User: What surface of the target does the binder cover?

Model: The binder, an antibody Fv, covers loops and strands of a PEGA domain-containing protein from Nitrospinaceae, plus a short helix near its C-terminus. Structures and effects on binding here are all computed, not measured.

User: The target is: MQYIQVKYPERRQVLMDDVEVGFTRDREGKECVLEIPEGSHTIRLGGLHDFLPLAQDVDLSQTSRDNPQRLEFIPATDRIPAP

The starting design is: VH: QVQLPESGPRLVKPSETLSLTCSVSGESITSRPAFWTWIRQHPGKGLEWIGNIYLREITDYSPSLKTRLTISIDTSKNQFYLRLNSATAADTAVYYCARLGIIRIDGEYYARGMDVWGQGTTVTVSS VL: DIVMTQSPLSLPVTPGEPASISCRSSQSVYYDDGISLLDWYLQKPGQSPQLLIYLASRRASGVPDRFSGSGSGTYFTLKISRVEAEDVGVYYCMQTLLPPITFGQGTKVEIK

How are residues labelled?

Model: HC and LC mark the binder's heavy and light chains, each numbered sequentially. Residues without a chain label are the target's.

User: Would HC Y54W with HC R56I be preferred over the starting design?

Model: No, predicted binding is far worse. In CDR-H2, HC Y54 packs against D50 and A76, while HC R56 grazes D78. The variant cannot be placed reliably, so its contacts offer no explanation.

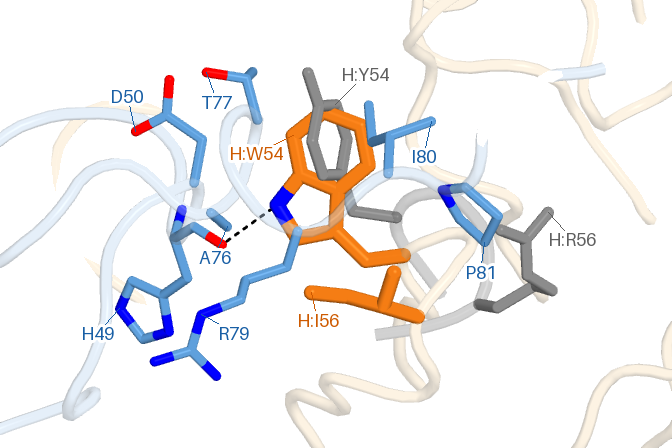
HC Y54W and HC R56I near D50, A76 and P81, with old side chains gray, new ones orange and target residues blue. The close-ups each come from a single predicted structure, whose polar contacts are dashed; only those that persist from model to model count as bonds in the text.

User: Could LC D32S with LC L98Y weaken the interaction?

Model: Yes, it is predicted to. LC D32 in CDR-L1 forms salt bridges with R11 and R27, and LC L98 in CDR-L3 rests on L15 and D18. Serine lacks that charge and tyrosine adds bulk, but the new pose is too uncertain to interpret.

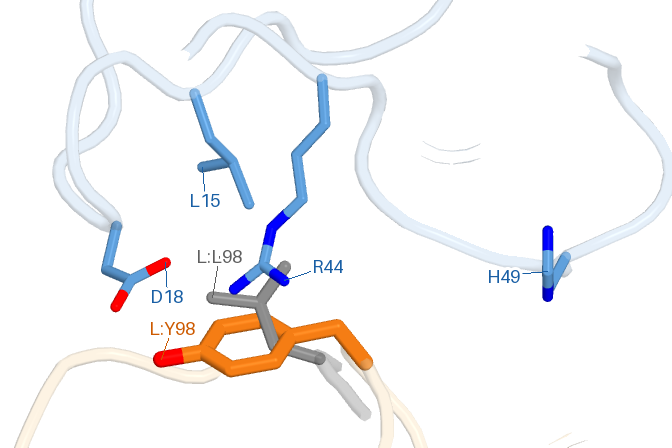
LC L98Y beside L15, D18 and R44.

User: How does LC L97Q affect the bound state?

Model: It stabilises the modelled complex and becomes the working design, the best so far. Leucine's backbone hydrogen-bonds to H49. Glutamine instead bonds to Q13 and, backbone to backbone, G47, suggesting a polar residue suits this spot. The pose also shifts, bringing HC L55 onto A76 and T77.

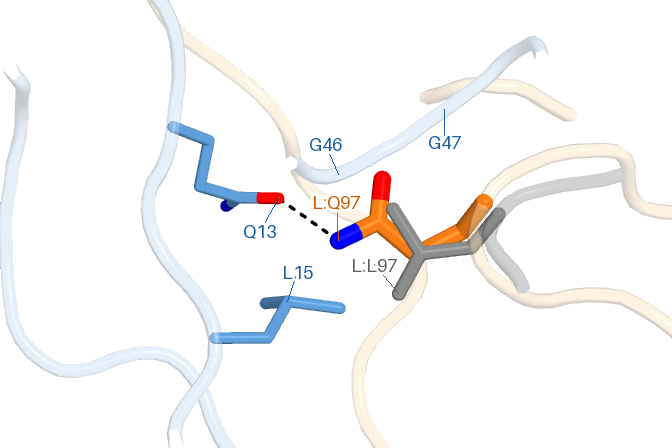
LC L97Q beside Q13 and G47.

User: I only want substitutions that improve binding. Does HC Y109K qualify?

Model: It does; predicted binding rises, and it is carried forward. This CDR-H3 tyrosine only brushes E10, whereas lysine forms a salt bridge with D50. That charge pairing probably helps, and HC I102 also settles onto L48.

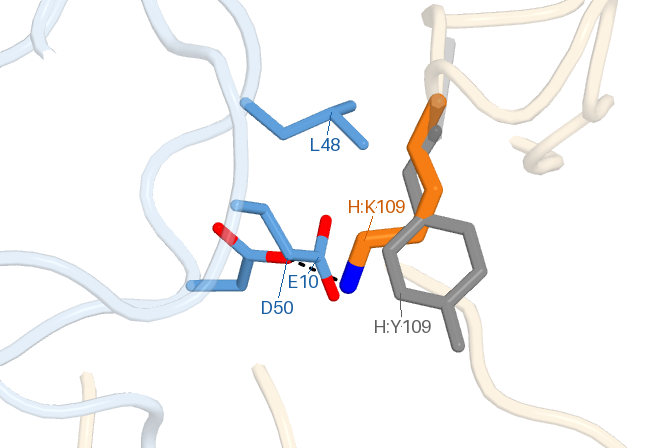
HC Y109K with E10, L48 and D50.

User: Where does LC D33W rank against the working design?

Model: Below it in predicted binding. Aspartate's salt bridge with R27 gives way to tryptophan packing, and the bridge between HC E108 and R11 disappears. These arginines seem to prefer an acidic neighbour.

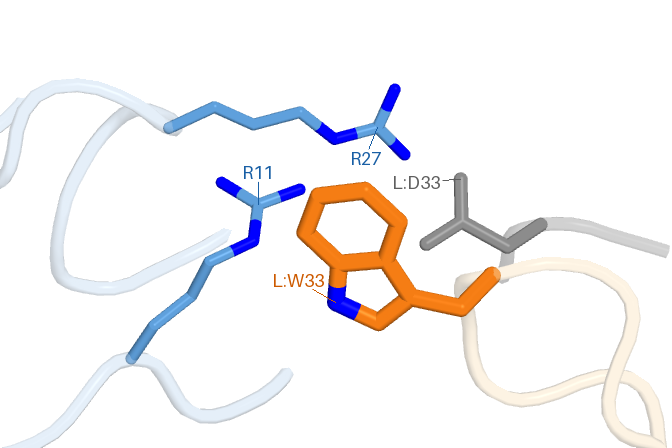
LC D33W near R11 and R27.

User: Would HC D60L with HC A111L be preferred?

Model: Yes, the pair is predicted to bind better and joins the working design. HC L60 gives up aspartate's hydrogen bond to H49 but still packs there, while HC L111 reaches L48, which alanine hardly touches. Better nonpolar packing may explain it, though this trial cannot credit either alone.

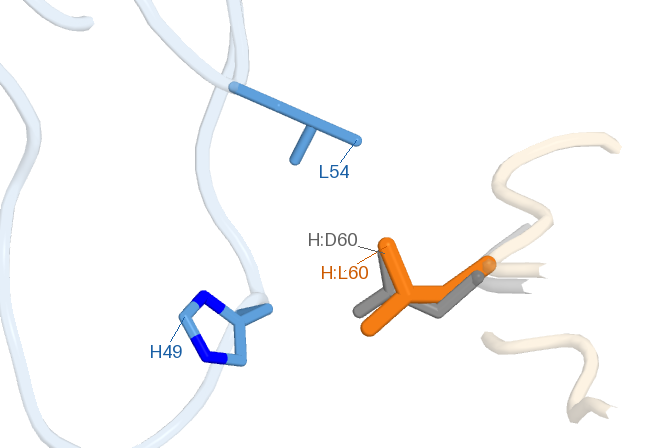
HC D60L beside H49 and L54.

User: Could HC I102L with LC L98N weaken binding?

Model: Yes, the prediction is weaker. HC position 102 packs on L48 either way. LC N98 trades leucine's packing on D18 for hydrogen bonds to R44 and the D18 backbone, and HC Y54 leaves A76. New hydrogen bonds evidently guarantee no gain.

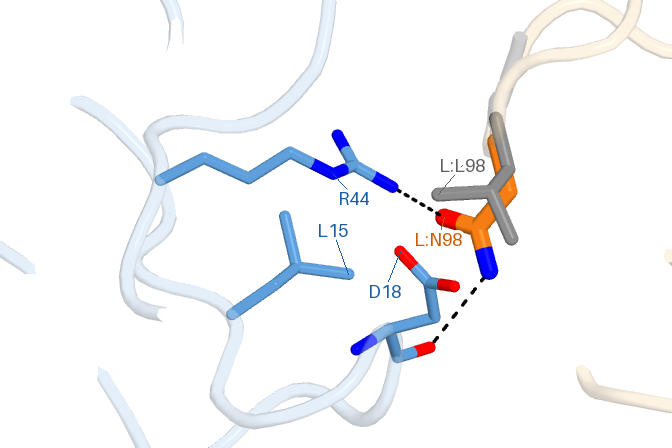
LC L98N beside D18 and R44.

User: What does LC Y31V do to the bound state?

Model: It destabilises the predicted complex. This CDR-L1 tyrosine hydrogen-bonds to the Q13 backbone and lies against Q13, G46 and G47. Valine merely grazes Q13 and F23, and is probably too short to fill the site.

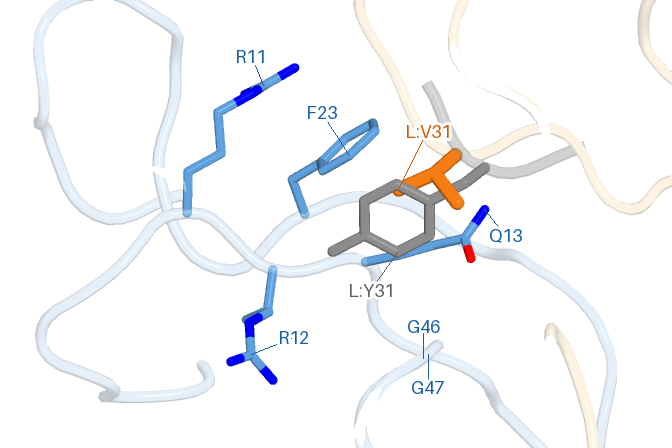
LC Y31V near Q13, F23, G46 and G47.

User: Does LC L98F qualify as an improvement?

Model: No, predicted binding falls sharply. Phenylalanine keeps leucine's contact with D18 and adds L15, so the contacts do not explain the drop. A rigid ring may fit poorly here.

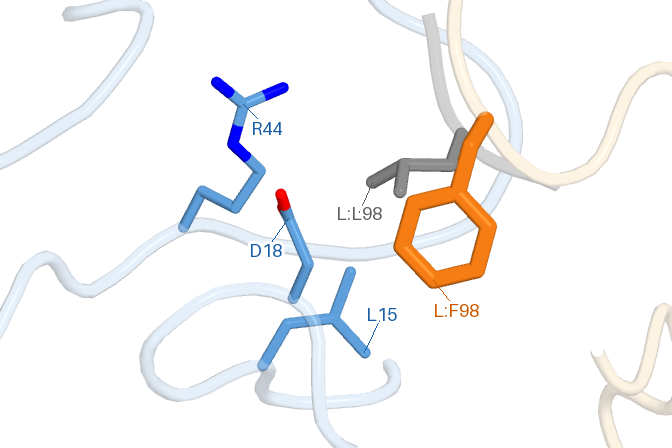
LC L98F beside L15 and D18.

User: How does HC E57D with LC Y31H rank?

Model: Below the working design, by prediction. HC E57 skims I80, whereas aspartate forms a salt bridge with R79. LC H31 has a backbone hydrogen bond to Q13 but lacks tyrosine's packing on Q13, G46 and G47. That loss may outweigh the bridge, though the effects are not separated.

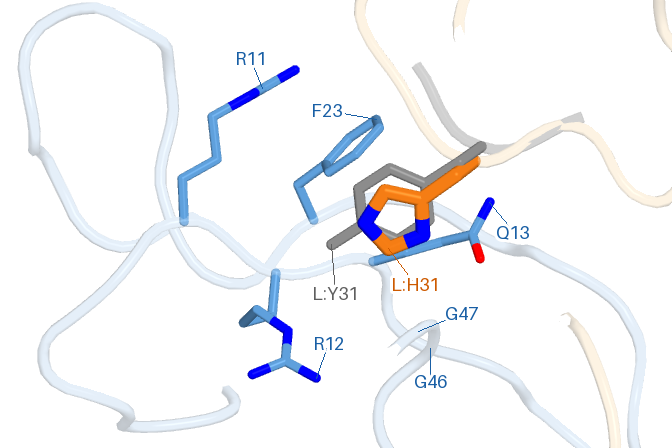
LC Y31H near Q13, G46 and G47.

User: Would LC Y31F be preferred?

Model: No, the working design is expected to bind better. Phenylalanine still packs against Q13 and G46, but loses G47 and the hydrogen bond to the Q13 backbone. Since only the hydroxyl is removed, the ring alone appears insufficient.

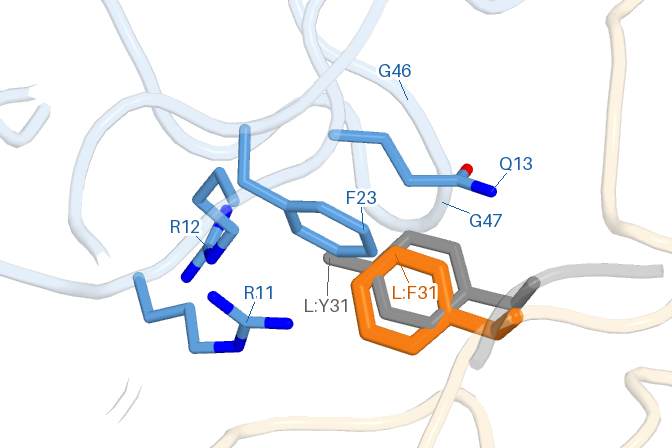
LC Y31F near Q13, G46 and G47.

User: Could LC Y30K with LC D32Y weaken the interaction?

Model: Yes, the predicted loss is large. LC Y30's backbone bonds to Q13, while lysine makes no lasting contact. LC Y32 packs on Q13 and F23 but forfeits aspartate's salt bridges with R11 and R27. LC Y31 also loses its hydrogen bond, suggesting that the loop's whole grip loosens.

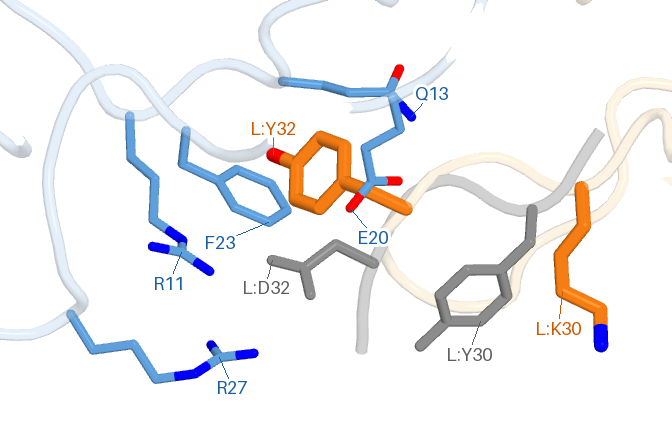
LC Y30K and LC D32Y near R11, Q13, F23 and R27.

User: What is the impact of LC D33E on the bound state?

Model: It is stabilised in the prediction, and the substitution is kept. Glutamate only brushes R27, losing aspartate's salt bridge, and LC Q97 releases Q13. However, HC E108 regains its bridge to R11 and HC K109 moves away from the like-charged R12, so the benefit may be indirect.

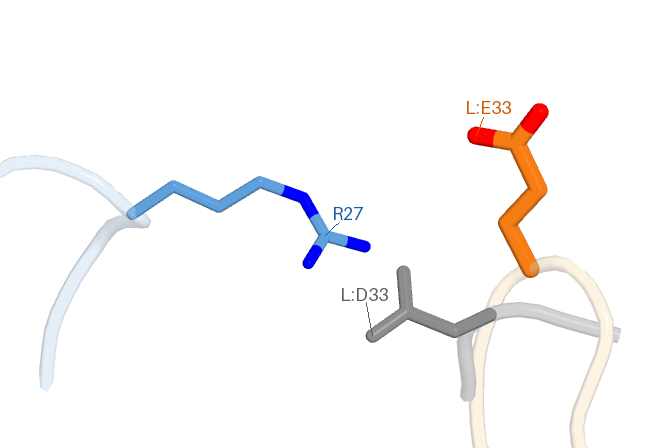
LC D33E beside R27.

User: Does HC F35Y make the cut?

Model: No, predicted binding goes down. This CDR-H1 phenylalanine packs against L48, H49 and D50. Tyrosine adds a hydrogen bond to the H49 backbone but loses D50, so accommodating the hydroxyl may spoil the ring's fit.

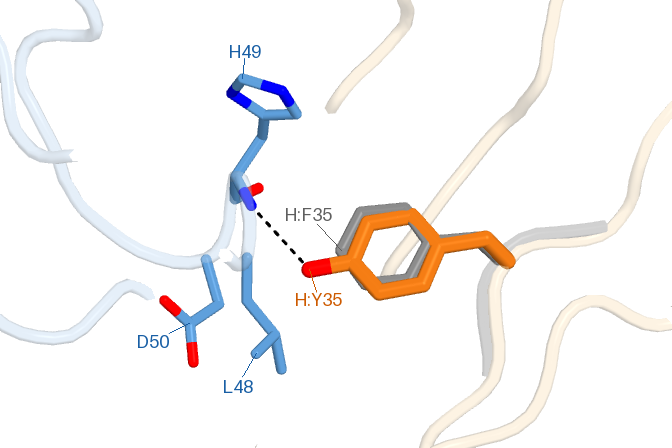
HC F35Y beside L48, H49 and D50.

User: Where does HC Y54G with LC Y31H rank?

Model: Far below the working design in predicted binding. Glycine abandons HC Y54's packing on D50. Histidine loses LC Y31's hydrogen bond and only skims Q13, F23, G46 and G47. LC E33 gains a bridge to R27, apparently too little compensation.

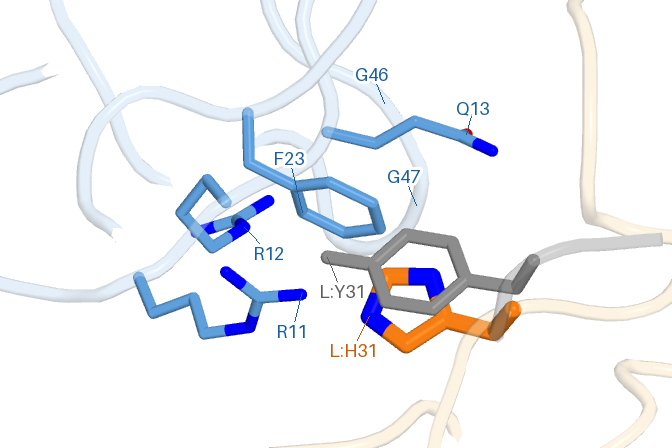
LC Y31H near Q13, F23, G46 and G47.

User: Would HC R56I alone be preferred?

Model: No, predicted binding is about level, so arginine stays. Its hydrogen bond to the P81 backbone seems dispensable, since isoleucine holds no contact. This points toward HC Y54W in the first trial, although the surrounding design has changed.

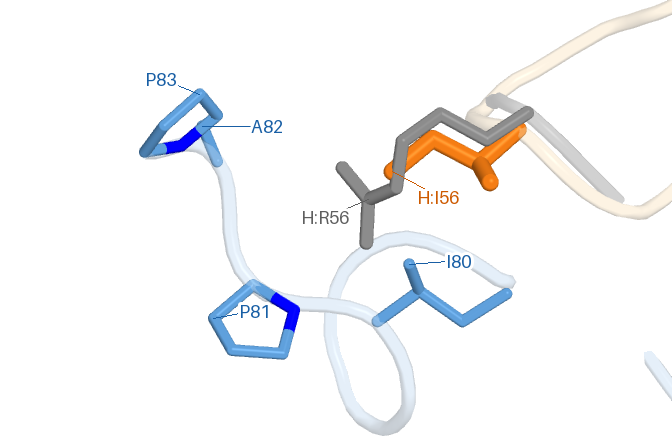
HC R56I near I80, P81 and P83.

User: Could LC L98Y alone weaken binding?

Model: Yes, weaker binding is predicted. Like phenylalanine, tyrosine adds L15 to leucine's contact with D18 without benefit. The contacts give no clear cause, but both results suggest that rings suit this position poorly.

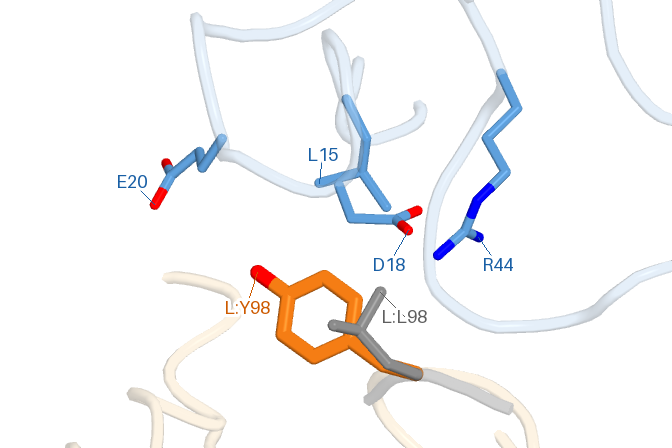
LC L98Y beside L15, D18 and R44.

User: Which design is best overall?

Model: The one carrying HC D60L, HC Y109K, HC A111L, LC D33E and LC L97Q. Its modelled interface is confident, and it is predicted to bind far better than the start.

Its sequence is: VH: QVQLPESGPRLVKPSETLSLTCSVSGESITSRPAFWTWIRQHPGKGLEWIGNIYLREITLYSPSLKTRLTISIDTSKNQFYLRLNSATAADTAVYYCARLGIIRIDGEKYLRGMDVWGQGTTVTVSS VL: DIVMTQSPLSLPVTPGEPASISCRSSQSVYYDEGISLLDWYLQKPGQSPQLLIYLASRRASGVPDRFSGSGSGTYFTLKISRVEAEDVGVYYCMQTQLPPITFGQGTKVEIK

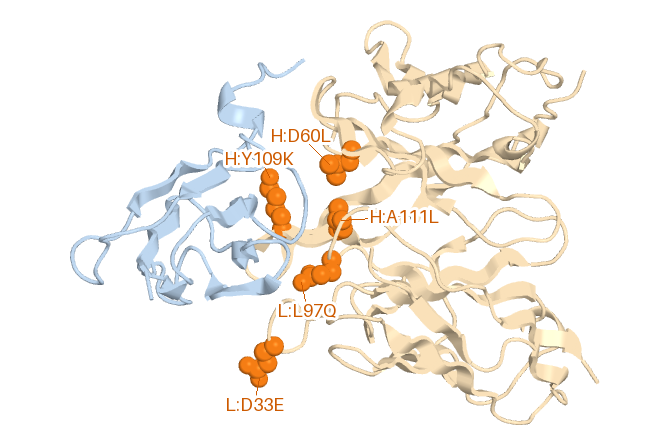
The final complex, with the target pale blue, the binder pale orange and side chains differing from the start as orange spheres.

User: What does this target want from a binder?

Model: The predictions favor nonpolar packing around L48 and H49, from HC F35, HC L60, HC I102 and HC L111. Beside these, D50 takes a positive charge from HC K109 and a ring from HC Y54, while HC L55 and HC I58 cover I80.

The R11 and R27 patch favors acids: LC D32 bridges to both, HC E108 pairs with R11, and LC position 33 does best with glutamate. Near Q13, the predictions favor tyrosine at LC position 31, for its ring and hydroxyl, and glutamine at LC position 97. Leucine remains the choice at LC position 98, against D18.

Avoid rings at LC position 98, tryptophan at LC position 33, a hydroxyl on HC F35 and replacing LC Y31. Changing HC Y54 or LC D32 also looks risky, though the evidence comes only from paired substitutions.